Scientist: How does a binder grip a small hydrophobic patch ringed by lysines, arginines and histidines? That is the problem posed by this site on a bacterial core-binding (CB) domain-containing protein.

The target sequence is: MESGNATIEPKPQKLLDRVRSAIRLRHYSPRTEEAYVGWIRRFVFFHHKRHPTEMGDAEVRQFLSDLAEKQSVSASTQNQALNALVFLYREVLQLPLGKMEPFVRAKRPKNLPLC

The starting design, a 71-residue helical minibinder, is: SEEAEERRLRRILVRIVGERAIDLFEDLLDIGPDHGEEIVEEYFGYLPERQREILRRYARLYLRELRRRRQ

In silico complex, binder last:
Amino acid sequence: MESGNATIEPKPQKLLDRVRSAIRLRHYSPRTEEAYVGWIRRFVFFHHKRHPTEMGDAEVRQFLSDLAEKQSVSASTQNQALNALVFLYREVLQLPLGKMEPFVRAKRPKNLPLC
Amino acid sequence: SEEAEERRLRRILVRIVGERAIDLFEDLLDIGPDHGEEIVEEYFGYLPERQREILRRYARLYLRELRRRRQ
Repeated sequence: MESGNATIEPKPQKLLDRVRSAIRLRHYSPRTEEAYVGWIRRFVFFHHKRHPTEMGDAEVRQFLSDLAEKQSVSASTQNQALNALVFLYREVLQLPLGKMEPFVRAKRPKNLPLC
Repeated sequence: SEEAEERRLRRILVRIVGERAIDLFEDLLDIGPDHGEEIVEEYFGYLPERQREILRRYARLYLRELRRRRQ
């Protein structure tokens, strides 16, 4: 037996590596992978670098509401963020978010004329 | 070597704050590699300065090794 296959010490995957592996297992595109990782980074930074295992429904709702209210993102952008965070919690962390009702949706124009 | 020093510092830190705290710290370093000092301050601000300095030194070595593996 050569070195290199010796069991020295297992090195568990880190969170972002687990996210990437879960995305690739499900055959999502590389663009989706980059987007999901990006949303996860933004979520963690929004909450002052708290680890996602220490956060939950309230933190996700706060972040999504901030996207709509303070950053004025489109509805499709907010949904992309939601999908990334739902994926993180359900598929990677296996920490269900409970009844995650949308709180603040991205705005759509009121009373605008048709173009 | 830097690798040996990294492992030595990790063992010291695990004795101070426990394996789980260091695992979470490493996840945060992967997520925000340019923010190591802020992570130490936010997550371990309750520790004495000497121990926070050990964390900062560990973070620099960890991130240097991480960059080499991922580049």

Colleague: The binder's second helix sets Ile31 against target Leu16, Arg41, Val44 and Phe45, while its Asp23 and Glu26 form salt bridges with target Lys14. Its third helix lies beside target Lys49. All structures and binding effects here are computed, not measured in a laboratory. Each design is made from the current lead and compared with it.

Scientist: What happens when binder Gly32 goes to Leu?

Colleague: That is a large predicted gain, and it becomes the current lead. Glycine, in a loop, only grazes target Arg41 and Phe45, whereas leucine rests against Val44, Phe45 and Lys49. Covering this nonpolar surface probably outweighs the loss of binder Asp23's salt bridge and Ile31's contact with target Phe45.

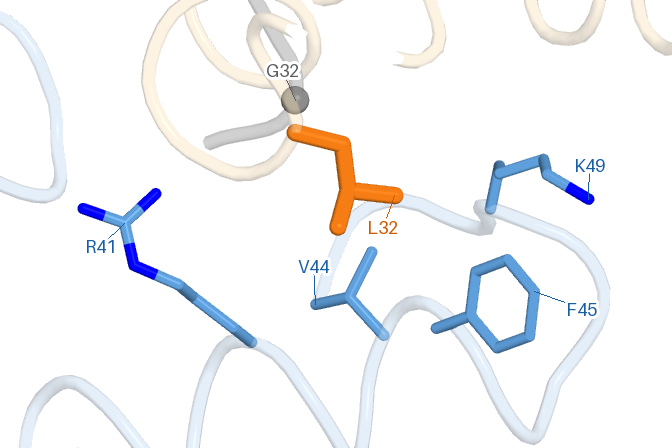
Gly32 to Leu, with the old residue gray, the new one orange, and target Arg41, Val44, Phe45 and Lys49 blue. Only one of the repeated predictions is pictured each time, with dashes for its possible hydrogen bonds; a bond that most other predictions lack is treated as absent in the text.

Scientist: And Leu24 to Val with Glu26 to Arg, in the second helix?

Colleague: The calculation disfavors the pair. Valine keeps leucine's contact with target His51, but arginine replaces a salt bridge to target Lys14 with a nearby like charge. Repulsion is a plausible cause, though the two edits are not separated.

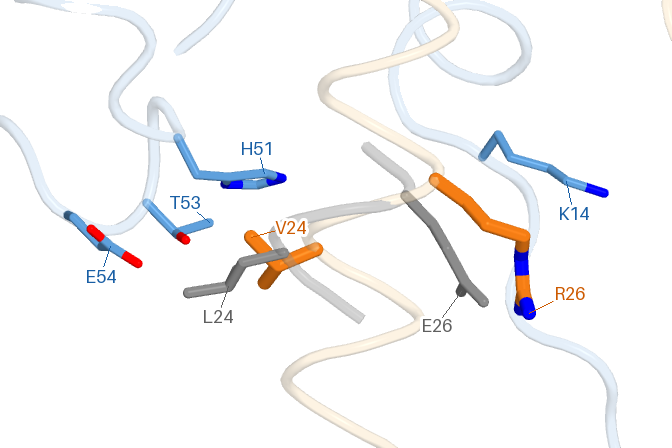
Leu24 to Val and Glu26 to Arg, with target Lys14, His51, Thr53 and Glu54.

Scientist: In the third helix, what about Glu38 to Asp with Glu42 to Phe?

Colleague: That design is a far poorer predicted binder. Residue 38 still touches target Lys49, and phenylalanine lies against target His48 and Arg50, where Glu42 only brushed His48 and Lys49. These contacts don't explain the loss, though removing an acid beside a basic loop may matter.

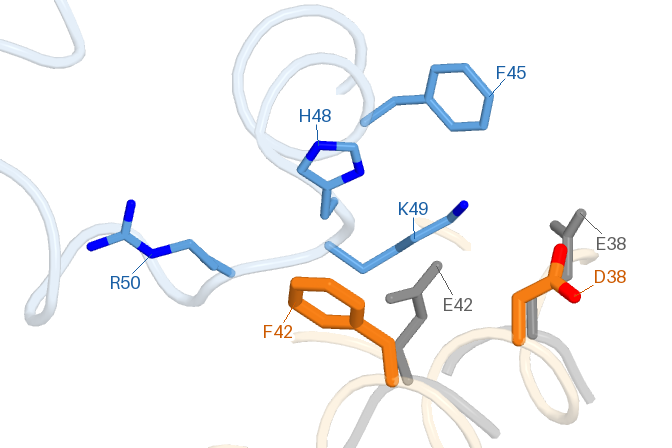
Glu38 to Asp and Glu42 to Phe, with target Phe45, His48, Lys49 and Arg50.

Scientist: How does Glu26 to Ser with Glu42 to Leu fare?

Colleague: It gives a predicted loss. Serine touches target Lys14 but cannot form the salt bridge, while leucine settles against target Lys49. Binder Tyr43 also loses its contacts with target Arg50 and the His51 backbone. Either missing acid could contribute.

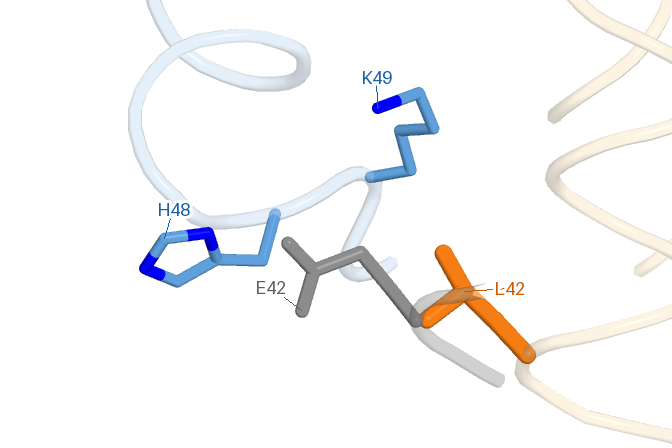
Glu42 to Leu, beside target His48 and Lys49.

Scientist: What about Glu26 to Tyr alone?

Colleague: It is strongly disfavored by the calculation. The salt bridge to target Lys14 goes, and tyrosine finds no lasting partner. Binder Asp30 pairs with that lysine instead, among other shifts, but apparently cannot compensate. This suggests that the acid at 26 matters in itself.

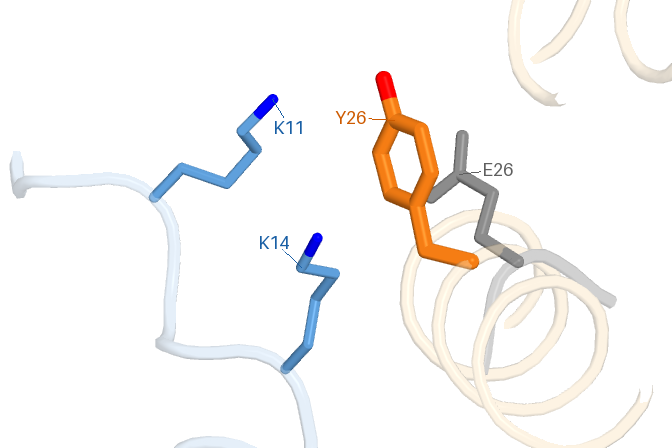
Glu26 to Tyr, with target Lys11 and Lys14.

Scientist: Suppose Leu28 goes to Asp and Glu42 to Asn?

Colleague: The predicted loss is large, and the binder can no longer be placed reliably, so there are no new contacts to interpret. Leu28, in the second helix, lay against target Lys49 and His51. Partly burying a charge there might be costly, but Glu42 is lost too.

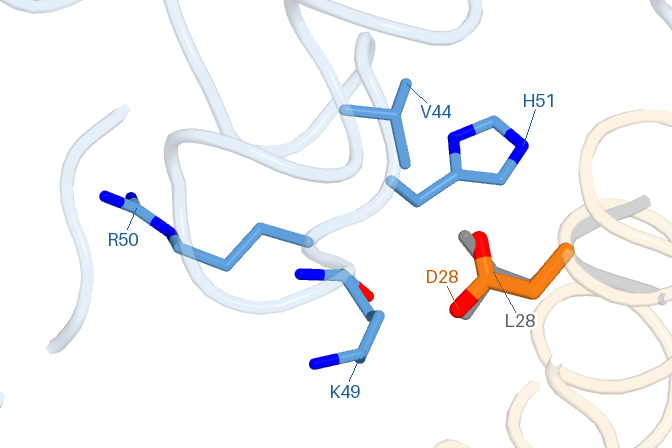
Leu28 to Asp, laid onto the earlier design's pose, with target Val44, Lys49, Arg50 and His51.

Scientist: What does Tyr62 to Glu do in the fourth helix?

Colleague: Predicted binding is about the same, so the current lead stays. Tyrosine hardly reached target Lys14. Glutamate forms a salt bridge with it, but binder Glu26 loses its own, so one partner seems simply to replace another.

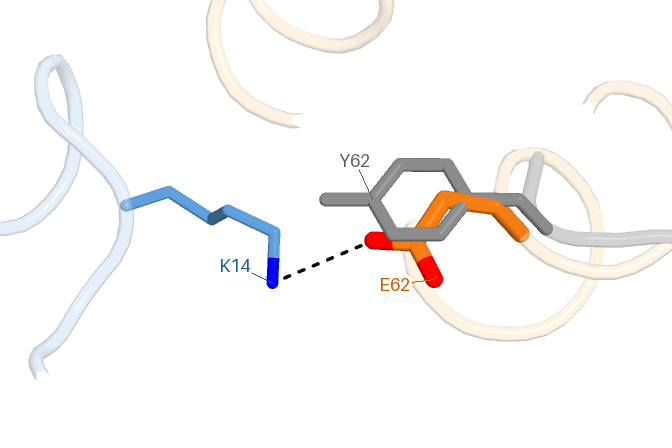
Tyr62 to Glu, beside target Lys14.

Scientist: And Asp23 to Trp with Asp27 to Ser, in the second helix?

Colleague: That makes a much poorer predicted binder, with no dependable bound arrangement. Asp23 only skimmed target Lys14, but Asp27 hydrogen-bonded to target His51 and the Leu15 backbone. Losing those bonds is a likely cause, although the bulky tryptophan may share the blame.

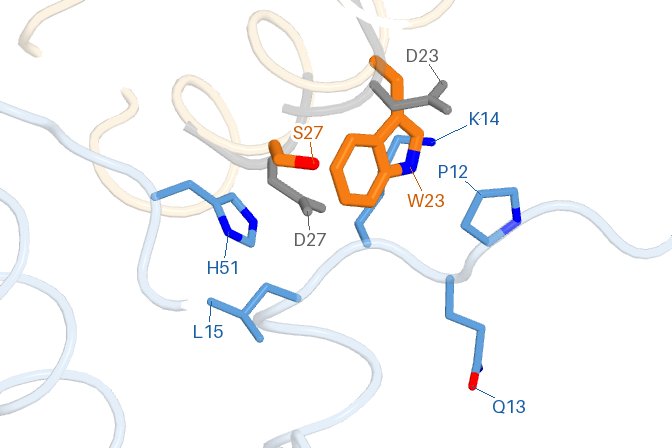
Asp23 to Trp and Asp27 to Ser, with target Pro12, Gln13, Lys14, Leu15 and His51.

Scientist: Back in the loop, how about Leu32 to Phe?

Colleague: The calculation strongly disfavors it. Phenylalanine meets the same target residues, Val44, Phe45 and Lys49, but its neighbours suffer: binder Ile31 leaves target Val44, Glu38 leaves target Lys49, and Asp30 loses a backbone hydrogen bond with target Arg41. The rigid ring may fit too awkwardly.

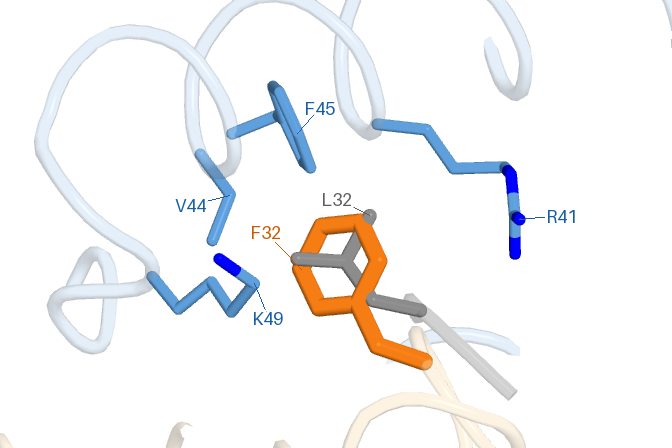
Leu32 to Phe, with target Arg41, Val44, Phe45 and Lys49.

Scientist: What comes of Arg70 to Glu, near the binder's C-terminus?

Colleague: There is essentially no predicted change, and the edit is not kept. Arginine's salt bridge to target Asp17 disappears, and glutamate makes no stable contact. That pairing probably contributes little, as is common for exposed salt bridges.

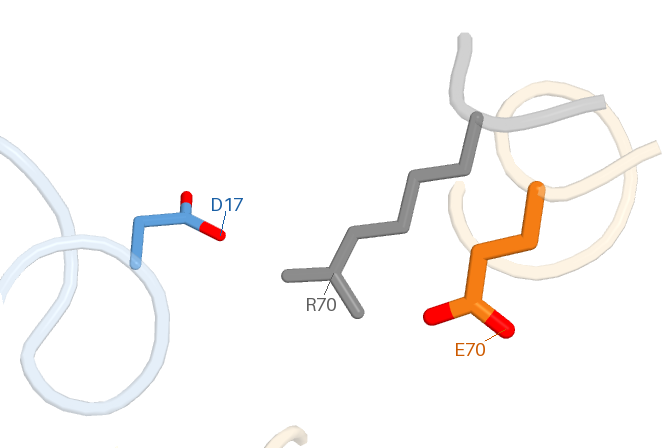
Arg70 to Glu, with target Asp17.

Scientist: And Asp30 to Tyr, in the second helix?

Colleague: It is a poorer predicted binder. Aspartate sat near the like charge of target Asp17. Tyrosine hydrogen-bonds to that residue, touches target Lys14 and Leu16, and keeps the backbone bond with Arg41. The contacts look better, so they don't account for the result.

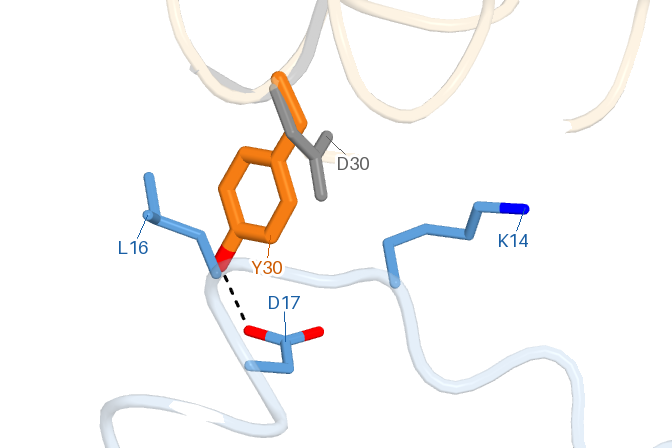
Asp30 to Tyr, with target Lys14, Leu16 and Asp17.

Scientist: What if Leu28 goes to Met?

Colleague: A predicted loss follows. Methionine keeps leucine's contacts with target Lys49 and His51 and also reaches Val44 and Arg50. Nothing there explains the loss, though immobilizing a flexible side chain may carry a cost.

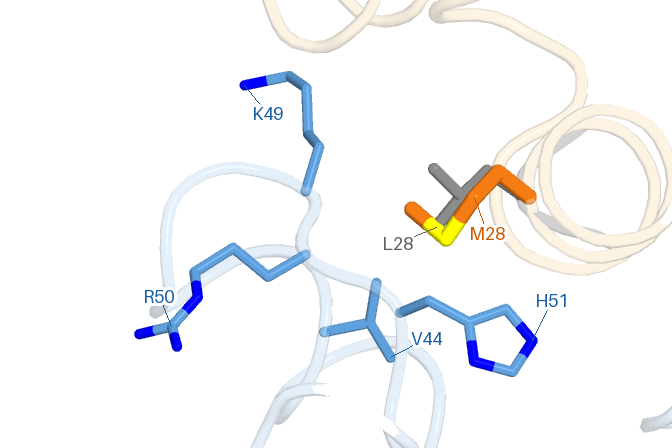
Leu28 to Met, with target Val44, Lys49, Arg50 and His51.

Scientist: How about Leu28 to Gln with Tyr43 to His?

Colleague: The calculation favors this design, which becomes the current lead, with Leu32 retained. Glutamine trades leucine's packing for a hydrogen bond to the backbone of target Lys49. Histidine, in the third helix, still touches target Arg50 but bonds to the backbone of His48 instead of His51. Binder Glu42 also gains a salt bridge with target Lys49. The pair seems to suit this target loop, though neither edit can take the credit alone.

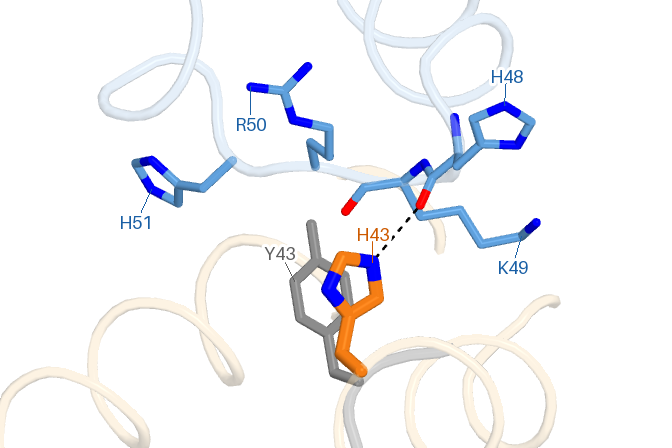
Tyr43 to His, with target His48, Lys49, Arg50 and His51.

Scientist: From there, what does Leu24 to Ile do?

Colleague: Predicted binding holds level, and Leu24 stays. Both isomers lean on target His51, so this contact appears indifferent to where the side chain branches.

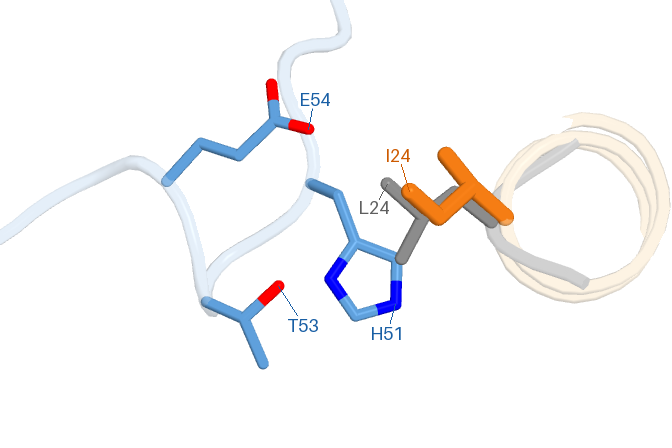
Leu24 to Ile, with target His51, Thr53 and Glu54.

Scientist: And Leu32 to Met with Tyr62 to His?

Colleague: Together they bring a large predicted loss. Methionine keeps target Phe45 and Lys49 but exchanges Val44 for Arg41, and binder Asp23 and Asp30 lose backbone hydrogen bonds. Residue 62 scarcely meets target Lys14 either way, so suspicion falls on the methionine, without proof.

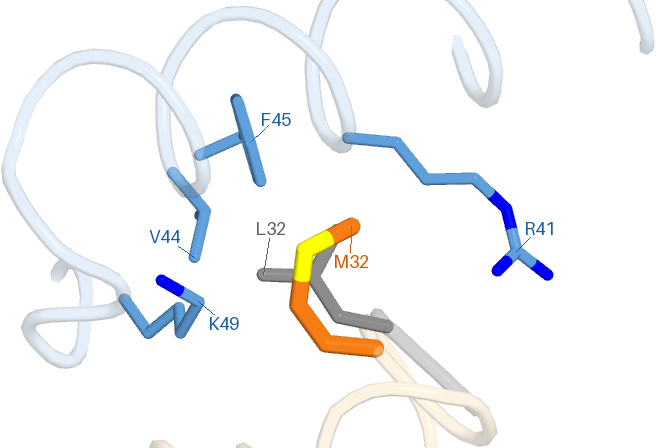
Leu32 to Met, with target Arg41, Val44, Phe45 and Lys49.

Scientist: What about Leu24 to Arg with His43 to Asn?

Colleague: The calculation has no real preference, so the current lead stands. Arginine keeps the contact with target His51 and adds a salt bridge to Glu54. Asparagine gives up target Arg50 but bonds to the backbones of both His48 and Lys49. Both edits may be tolerated, or their effects may cancel.

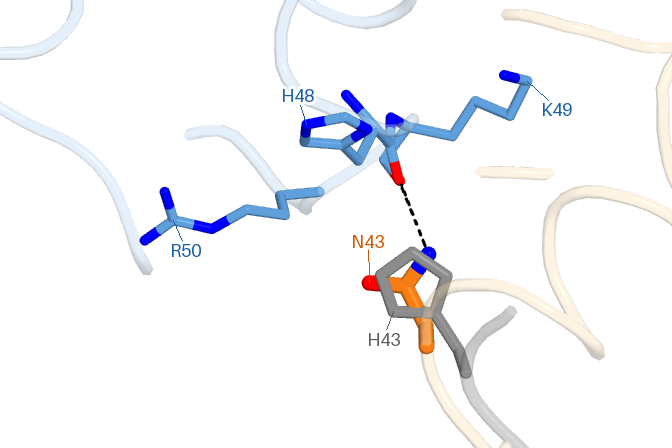
His43 to Asn, with target His48, Lys49 and Arg50.

Scientist: How does Glu42 to Tyr with Arg70 to Met turn out?

Colleague: It is a far poorer predicted binder. Tyrosine lies against target His48 and Lys49 but forfeits the salt bridge to that lysine. Methionine loses only a faint contact with target Asp17. Since reversing the charge at 70 made little difference earlier, the edit at 42 is the likelier cause.

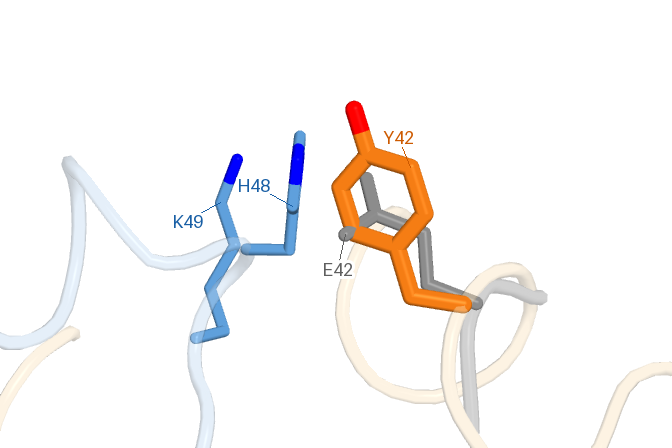
Glu42 to Tyr, beside target His48 and Lys49.

Scientist: And Arg20 to Leu, in the second helix?

Colleague: The calculation heavily disfavors it and leaves the binder's placement uncertain. Arginine only grazed target Thr53, so direct contacts offer no explanation. It might instead support the binder's own fold.

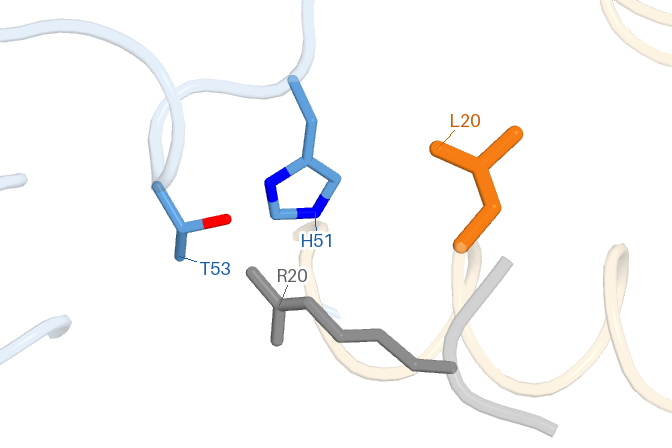
Arg20 to Leu, laid onto the earlier design's pose, with target His51 and Thr53.

Scientist: What happens with Glu42 to Pro?

Colleague: That is a large predicted loss. Glutamate's packing and salt bridge with target Lys49 vanish, and proline makes no persistent contact. Proline also tends to disrupt helices, so both charge and backbone shape may be involved.

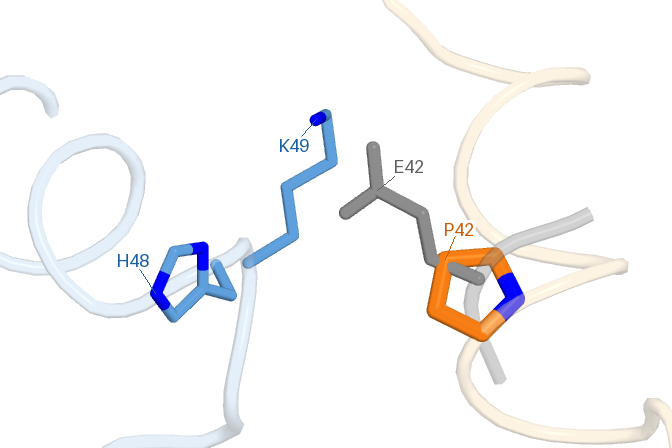
Glu42 to Pro, beside target His48 and Lys49.

Scientist: Which design comes out best overall?

Colleague: The one carrying Gly32 to Leu, Leu28 to Gln and Tyr43 to His. It is a far better predicted binder than the start, with a confidently modelled interface.

Its sequence is: SEEAEERRLRRILVRIVGERAIDLFEDQLDILPDHGEEIVEEHFGYLPERQREILRRYARLYLRELRRRRQ

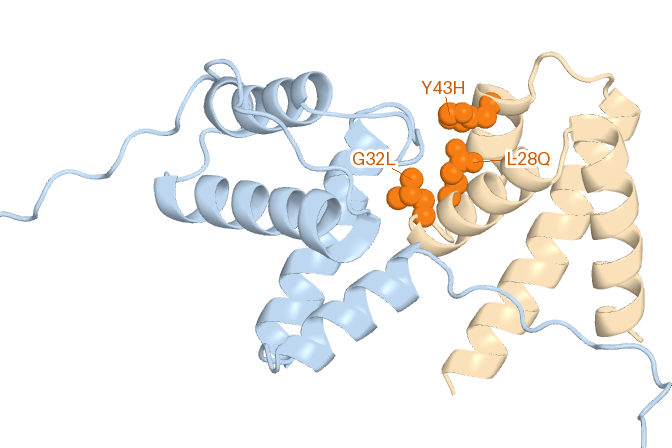
The whole final complex, with the target pale blue, the binder pale orange, and the side chains that differ from the start as orange spheres.

Scientist: So what does this target want from a binder?

Colleague: The predictions favor a closely fitted aliphatic centre, with binder Ile31 and Leu32 covering target Leu16, Val44 and Phe45. Around it, they favor acids facing the target's lysines, Glu26 toward Lys14 and Glu42 toward Lys49. They also favor polar side chains that reach the target's backbone: Asp27 to Leu15, and Gln28 and His43, as a pair, to Lys49 and His48. Binder positions 24, 62 and 70 each tolerate some change.

The predictions argue against phenylalanine at 32, tyrosine at 26 or 30, methionine at 28, proline at 42 and leucine at 20. Methionine at 32, loss of Asp27 and other replacements of Glu42 also look risky, though that evidence comes from paired edits. Extra contacts alone are a poor guide, since several larger side chains touch more of the target yet give poorer predicted binders.